The target was the transcription termination/antitermination protein NusG.

Target sequence: MSKAQWYVAHTYSGYENKVKLNIEKNIENRGLQDQILEVRVPMQSVIELKNGVEKLADKKLFPGYVLVHMVMNDETWYVVRNTRGVTGFVGPGSKAVPLTPGEIENLGFGSVSSDSKQERLLIDFSPGDSVTVIGGAWKGTAGIITEINDAKKTVAINVDMFGRSTKVELGFSEIRRI

Starting binder sequence: QSLAMLFARFLDLIDQNEEFNEEFLEEIEEAEDDDDEEEIDRIFEAYAEVNEEYYEERNEVFQLMLEEMRRR

Computed backbone of the complex, before any changes:
Amino acid sequence: MSKAQWYVAHTYSGYENKVKLNIEKNIENRGLQDQILEVRVPMQSVIELKNGVEKLADKKLFPGYVLVHMVMNDETWYVVRNTRGVTGFVGPGSKAVPLTPGEIENLGFGSVSSDSKQERLLIDFSPGDSVTVIGGAWKGTAGIITEINDAKKTVAINVDMFGRSTKVELGFSEIRRI
Amino acid sequence: QSLAMLFARFLDLIDQNEEFNEEFLEEIEEAEDDDDEEEIDRIFEAYAEVNEEYYEERNEVFQLMLEEMRRR
Repeated sequence: MSKAQWYVAHTYSGYENKVKLNIEKNIENRGLQDQILEVRVPMQSVIELKNGVEKLADKKLFPGYVLVHMVMNDETWYVVRNTRGVTGFVGPGSKAVPLTPGEIENLGFGSVSSDSKQERLLIDFSPGDSVTVIGGAWKGTAGIITEINDAKKTVAINVDMFGRSTKVELGFSEIRRI
Repeated sequence: QSLAMLFARFLDLIDQNEEFNEEFLEEIEEAEDDDDEEEIDRIFEAYAEVNEEYYEERNEVFQLMLEEMRRR
């Protein structure tokens, strides 16, 4: 029995949420709920400066792409590929290729409990500290703490996301001092 | 090249097509509000044809990003 894996469908930028709804509708119409399990639009939380005020916003991580957790076969492929707004699957030669665990981590959605199970007994964070992100969508990146919110147990850090600097809010359990 | 360079290139392609894509989304929304299925299909076909090279390049860059992620 084939197991479900994560695949990427490409769409038009801005149409991702409607593609998600359309795939979900087609799943219901064809009774494929146990083969096409989940559709996600990858998002990230960012801090933007708007009129001089910092604002938390959710932004699409990869505009034009939708992730589908599905068993790949001719029927499921056909349903997703022919959903309105889907222009194909990502893969060499337009063959749908499942995501590896590393790609899933970097796309920031299927986080397994790879967990910071370590208790933090005496960890102090200060603005200016260099940290490595150890959990979440930003895992494996490095940044410098700009602010600390002791009440929420979070930090604001600037991370370099694929050549772009983004200010994000992360929990203490998601970072480790370098 | 590097993942950072590929992602910057990917976002540049998105930015270059932004105005055209916004027009497309507005037309689609209007056709959806009118429940005009034939117009919706026509709009998708027209935009896919006009944007074929853009989508091919965007998707190629995204595939290169995934390949680079696998190497890490």

All structures and changes in binding came from computation, and none was checked by measurement.

The first mutant had glutamine in place of binder Leu25, which had packed on target Gly14 and Tyr15, and lysine in place of Gln63, which had hydrogen-bonded to the backbone of target Gly91. With these in place, the binder was predicted to underperform the parent sequence, here the starting design. Both new side chains only grazed the target. Either the lost nonpolar packing or the lost hydrogen bond could have been responsible.

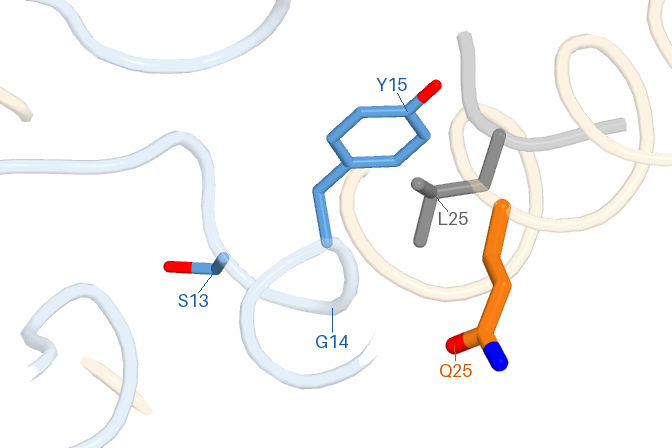
Glutamine in place of Leu25 near target Ser13, Gly14 and Tyr15, with the old side chain gray, the new one orange and target residues blue. In every panel, a dashed line is a polar contact in that particular model; the description keeps to bonds found in a majority of the models.

Asparagine went in place of Phe44, which had lain against target Tyr12, Tyr15, Arg84 and Gly85. This mutant was expected to come out behind the parent sequence. Asn44 reached only Tyr12, suggesting that a small polar group could not fill a site suited to a broad aromatic ring.

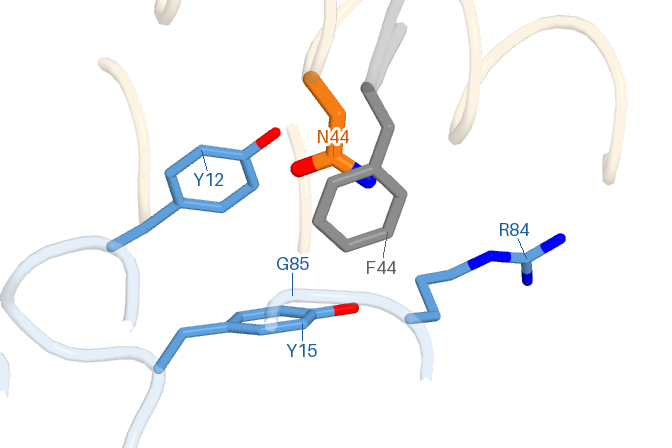
Asparagine in place of Phe44, with target Tyr12, Tyr15, Arg84 and Gly85.

Valine went in place of binder Phe62, which had packed on the target's Val8, Phe62, Tyr65 and Val90. Predicted binding was weaker than that of the parent sequence. Valine kept these partners except Val8, and its short, branched side chain probably reached too little of this largely nonpolar patch.

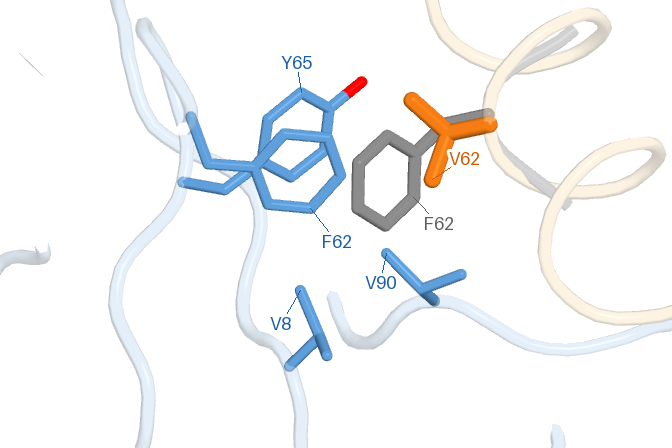
Valine in place of binder Phe62, with target Val8, Phe62, Tyr65 and Val90.

Threonine went in place of both Ala4, which had touched target Phe162, and Asp12, which had no steady target contact. So changed, the binder was predicted to match the parent sequence, which was retained. Thr4 met target Trp138 instead and Thr12 stayed free, so one peripheral contact seemed to have been traded for another.

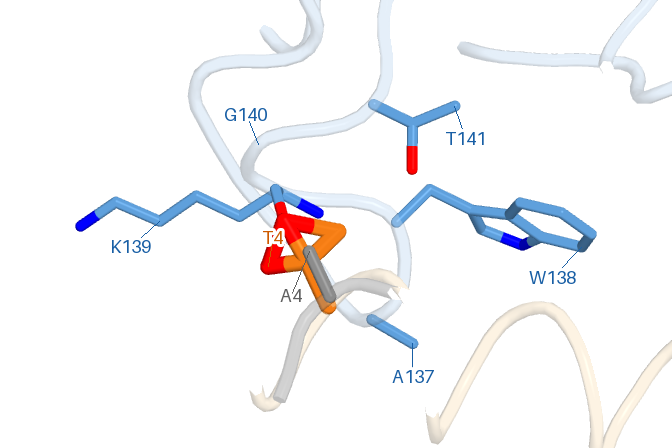
Threonine in place of Ala4 near target Ala137 to Thr141, with the old binder laid onto the new pose.

The next mutant had alanine in place of Glu37, which had formed a salt bridge with target Arg84, and tyrosine in place of binder Phe62 on the nonpolar patch. It was expected to fall far behind the parent sequence. No reliable bound arrangement emerged, so there were no contacts to interpret. Removing the charge pair and adding a hydroxyl to the patch were both plausible causes.

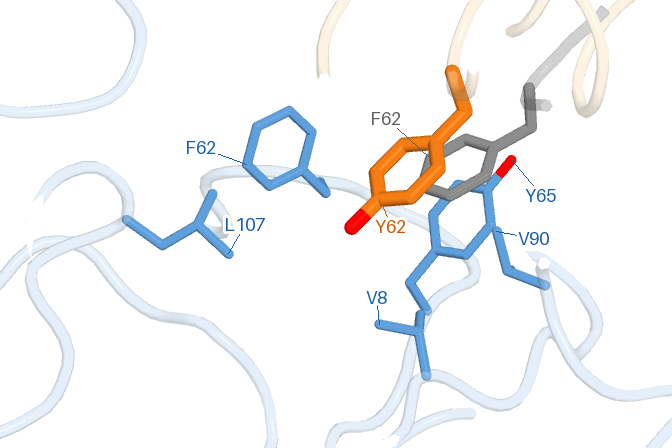
Tyrosine in place of binder Phe62, with target Val8, Phe62, Tyr65, Val90 and Leu107.

Proline went in place of Ile14, which had rested on target Pro63 from the binder's first helix. Computed binding was poorer than that of the parent sequence. Pro14 made no lasting contact, and binder Phe10 and Asn21 lost their hold on target Pro63 and Ser13, respectively. Proline lacks the backbone NH that a helix needs and probably distorted this stretch.

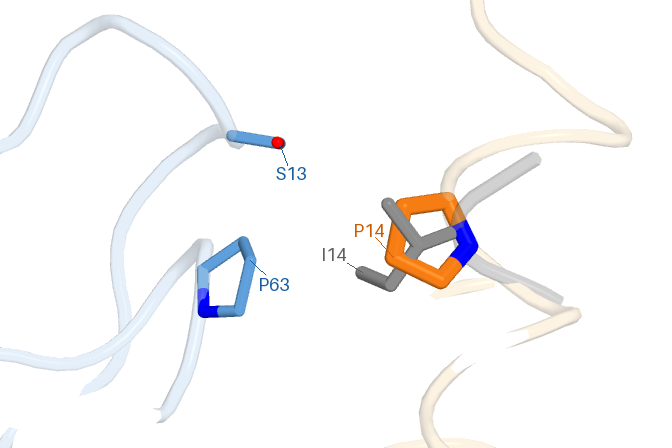
Proline in place of Ile14 near target Ser13 and Pro63, with the old binder laid onto the new pose.

Tyrosine was then tried in place of the same Ile14, beside target Pro63. With it, the binder was predicted to outperform the parent sequence. The ring spanned target Pro63 and Ser13, and binder Tyr54 and Tyr55 gained hydrogen bonds to Ser13 as Asn21 let go. A larger side chain compatible with a helix apparently covered these target loops better. This mutant became the parent sequence.

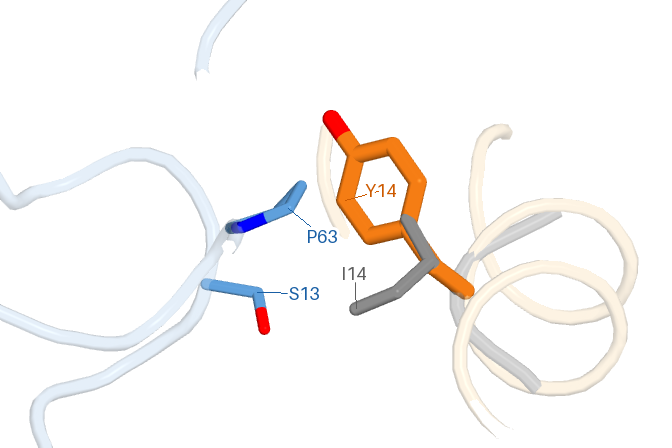
Tyrosine in place of Ile14 near target Ser13 and Pro63, with the old binder laid onto the new pose.

Phenylalanine went in place of Leu11, which had only brushed target Pro63, and glutamine in place of Asn51, which had no steady partner on the target. The pair was expected to come out ahead of the parent sequence. Phe11 packed on target Pro63 and Phe162, while Gln51 remained unengaged. Aromatic rings pack well against proline, a plausible explanation, although neither replacement was tested alone. Both were carried forward.

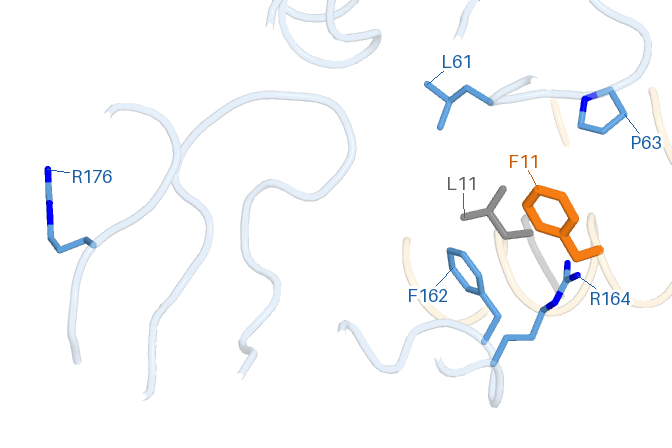
Phenylalanine in place of Leu11, with target Leu61, Pro63, Phe162, Arg164 and Arg176.

Glutamate went in place of Ala8, which had been in faint contact with target Phe162. Predicted binding was about equal to that of the parent sequence. The longer side chain leaned on Phe162, but its charge found no partner, which may explain why the contact added little. Ala8 stayed.

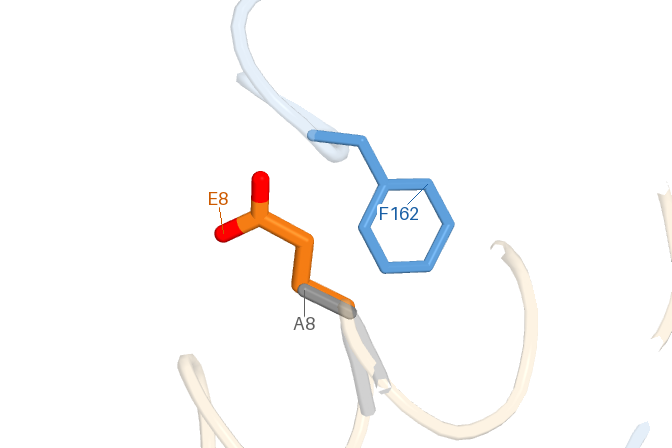
Glutamate in place of Ala8, beside target Phe162.

Histidine went in place of binder Phe62 on the nonpolar patch, and phenylalanine in place of Arg72, a terminal residue with no steady target contact. With both present, the binder was predicted to underperform the parent sequence by a wide margin. The pose shifted. His62 hydrogen-bonded to target His10 and kept Tyr65 but left Val8, Phe62 and Val90, while binder Phe10 and Arg58 lost contacts with target Tyr65. Phe72 stayed unengaged. The disturbed patch was a likely cause, though the replacements were not separated.

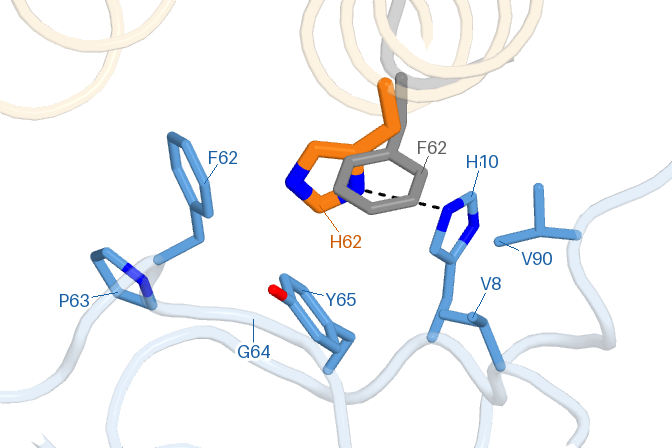
Histidine in place of binder Phe62, with target Val8, His10, Phe62 to Tyr65 and Val90.

Lysine went in place of Phe7, which had packed on target Phe62 and Phe162, and valine in place of Met69, which had touched target Asn106. This mutant was expected to finish ahead of the parent sequence. Lys7 hydrogen-bonded to the backbone of target Asn106 and lay along Leu107, while Val69 packed on Glu103, Asn106 and Leu107. Binder Phe62 also reached target Leu107 and Phe109. Together the replacements seemed to seat the binder more closely against this target helix, and both joined the parent sequence.

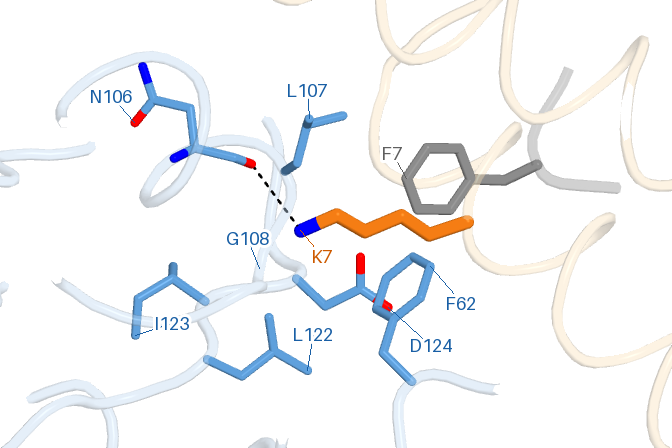
Lysine in place of Phe7, with target Phe62, Asn106 to Gly108 and Leu122 to Asp124.

Valine went in place of Leu25, which now packed on target Gly14. Modelled binding fell below that of the parent sequence. Val25 still touched Gly14, but binder Phe24 lost target Tyr15. Valine's shorter reach and lower preference for helices may have loosened the local fit.

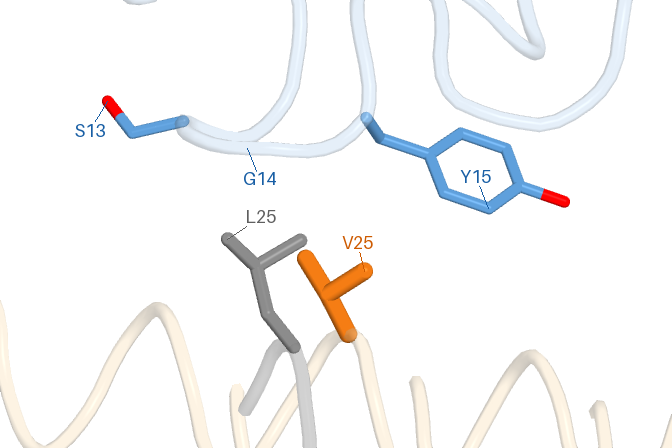
Valine in place of Leu25, with target Ser13, Gly14 and Tyr15.

Tyrosine went in place of binder Phe62, by now against target Phe62, Tyr65, Val90, Leu107 and Phe109, along with isoleucine in place of Leu66, which had packed on target Leu99. Carrying these, the binder was predicted to underperform the parent sequence. Tyr62 exchanged target Leu107 for Val8, and Ile66 moved from Leu99 to Leu107. Binder Lys7 lost its target contacts and Asn59 its hydrogen bond to target His10. Either replacement might have displaced these neighbors.

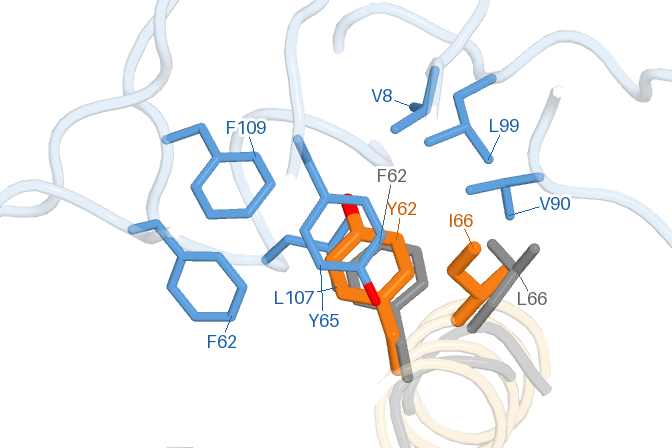
Tyrosine in place of binder Phe62 and isoleucine in place of Leu66, with target Val8, Phe62, Tyr65, Val90, Leu99, Leu107 and Phe109.

Isoleucine went in place of Leu3, which had skimmed target Asn106, and phenylalanine in place of Leu25, over target Gly14. The mutant was expected to trail the parent sequence. Both new residues kept the old contacts, so these did not explain the result. Elsewhere, binder Lys7 came away from target Asn106 and Leu107, and Phe11 from target Phe62, which may have mattered more.

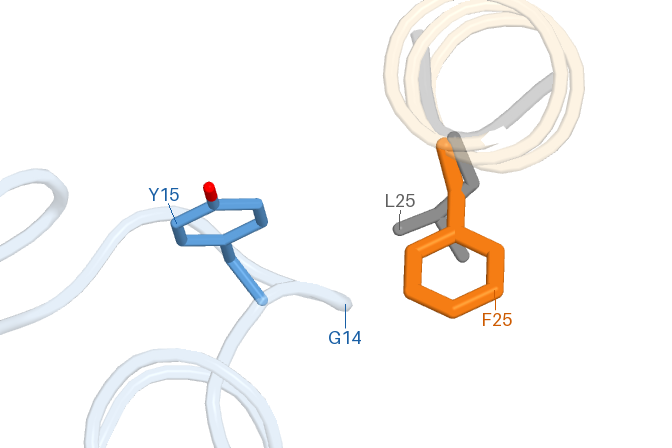
Phenylalanine in place of Leu25, with target Gly14 and Tyr15.

Valine went in place of Gln63, which by then only lightly touched target Val90 and Gly91. Predicted binding was worse than that of the parent sequence. Val63 had no steady contact, binder Lys7 lost its hydrogen bond, and binder Phe62 left target Leu107. Since glutamine had touched so little, the cost may have been indirect, through a branched residue unsettling the second helix.

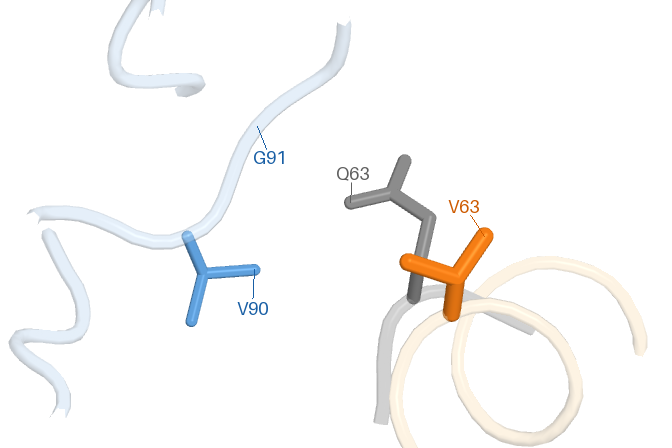
Valine in place of Gln63, with target Val90 and Gly91.

Glutamine went in place of Asn21, which had grazed target Ser13, and glutamate in place of binder Phe62 on the nonpolar patch. With the pair in place, the binder was predicted to match the parent sequence. Gln21 packed on Ser13, while Glu62 hydrogen-bonded to target His10 and Tyr65 and kept Val90. These gains may have offset the lost packing on target Phe62, Leu107 and Phe109. Neither replacement was adopted.

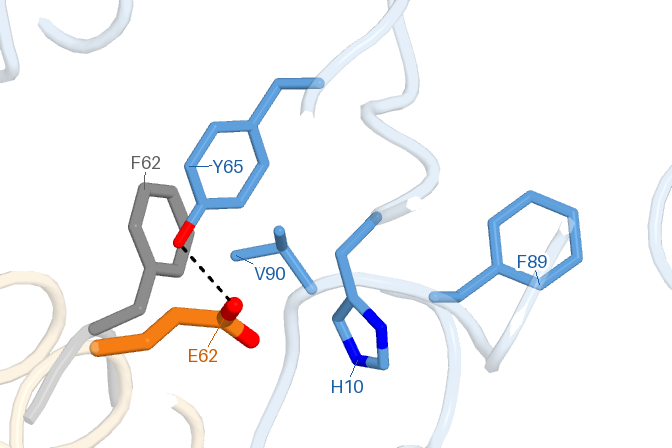
Glutamate in place of binder Phe62 near target His10, Tyr65, Phe89 and Val90, with the old binder laid onto the new pose.

Methionine alone went in place of binder Phe62, on the same patch. It was expected to come out ahead of the parent sequence. Met62 kept target Phe62, Tyr65, Val90 and Phe109, and traded Leu107 for His10. A long, flexible side chain probably followed this surface better than a rigid ring or short valine, a reading also consistent with the tolerance of glutamate. Met62 was carried forward.

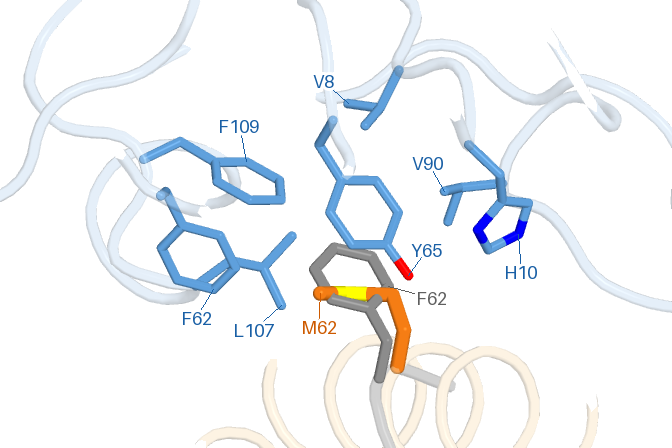
Methionine in place of binder Phe62, with target Val8, His10, Phe62, Tyr65, Val90, Leu107 and Phe109.

Tyrosine went in place of Asn59, which had packed on and hydrogen-bonded to target His10. Computed binding was far weaker than that of the parent sequence. Tyr59 still touched His10 but bonded to target Thr87 instead, and binder Phe24, Ala48 and Tyr54 lost contacts with target Tyr15, Tyr12 and Ser13, respectively. The ring was probably too bulky and disturbed the fit along the adjoining loop.

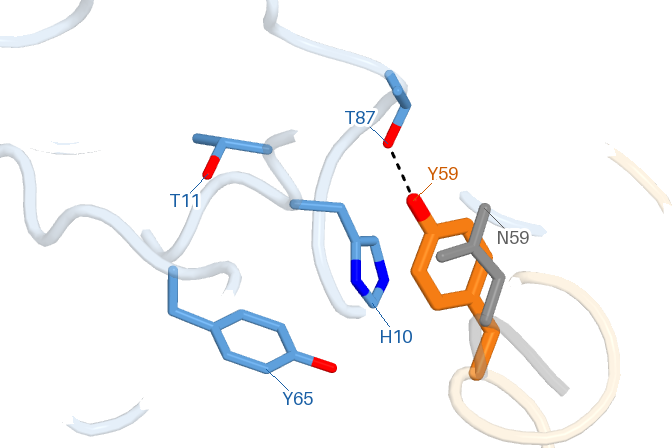
Tyrosine in place of Asn59, with target His10, Thr11, Tyr65 and Thr87.

The best design overall was the Met62 mutant, which also carried Lys7, Phe11, Tyr14, Gln51 and Val69. It was predicted to bind far better than the starting design, with a confidently modelled interface.

Final binder sequence: QSLAMLKARFFDLYDQNEEFNEEFLEEIEEAEDDDDEEEIDRIFEAYAEVQEEYYEERNEVMQLMLEEVRRR

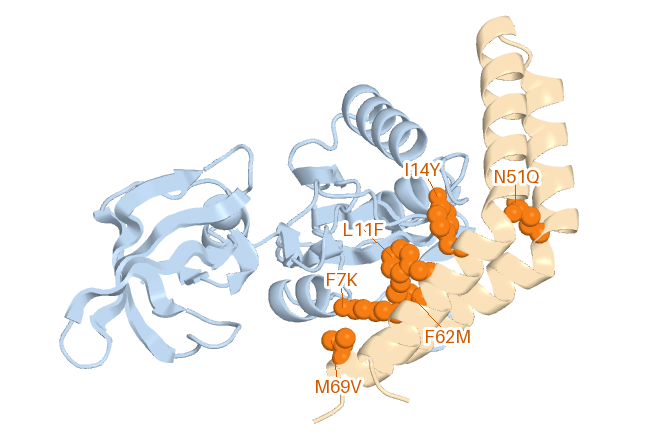
The final complex, with the target pale blue, the binder pale orange and side chains that differ from the start as orange spheres.

Taken together, the predictions favored aromatic binder residues over the target's loops: Phe10, Phe11 and Tyr14 around target Pro63, and Phe24, Phe44 and Tyr55 around target Tyr12. They favored a long, flexible, preferably nonpolar side chain at binder position 62, leucine at 25 over target Gly14, and Lys7 together with Val69 against target Asn106 and Leu107.

The favored polar contacts included a compact Asn59 bonding to target His10, and binder Tyr54, Tyr55 and Arg58 bonding to target Ser13. The best model also paired binder Glu37 and Asp41 with target Arg84, Glu32 with target Lys18, and Arg70 with target Glu103, though no salt bridge was tested in isolation. The predictions argued against proline at binder position 14, a small polar residue at 44, a bulky ring at 59, and valine at 25, 62 or 63. Tyrosine and histidine at 62 also fared poorly, but were only tried alongside other replacements.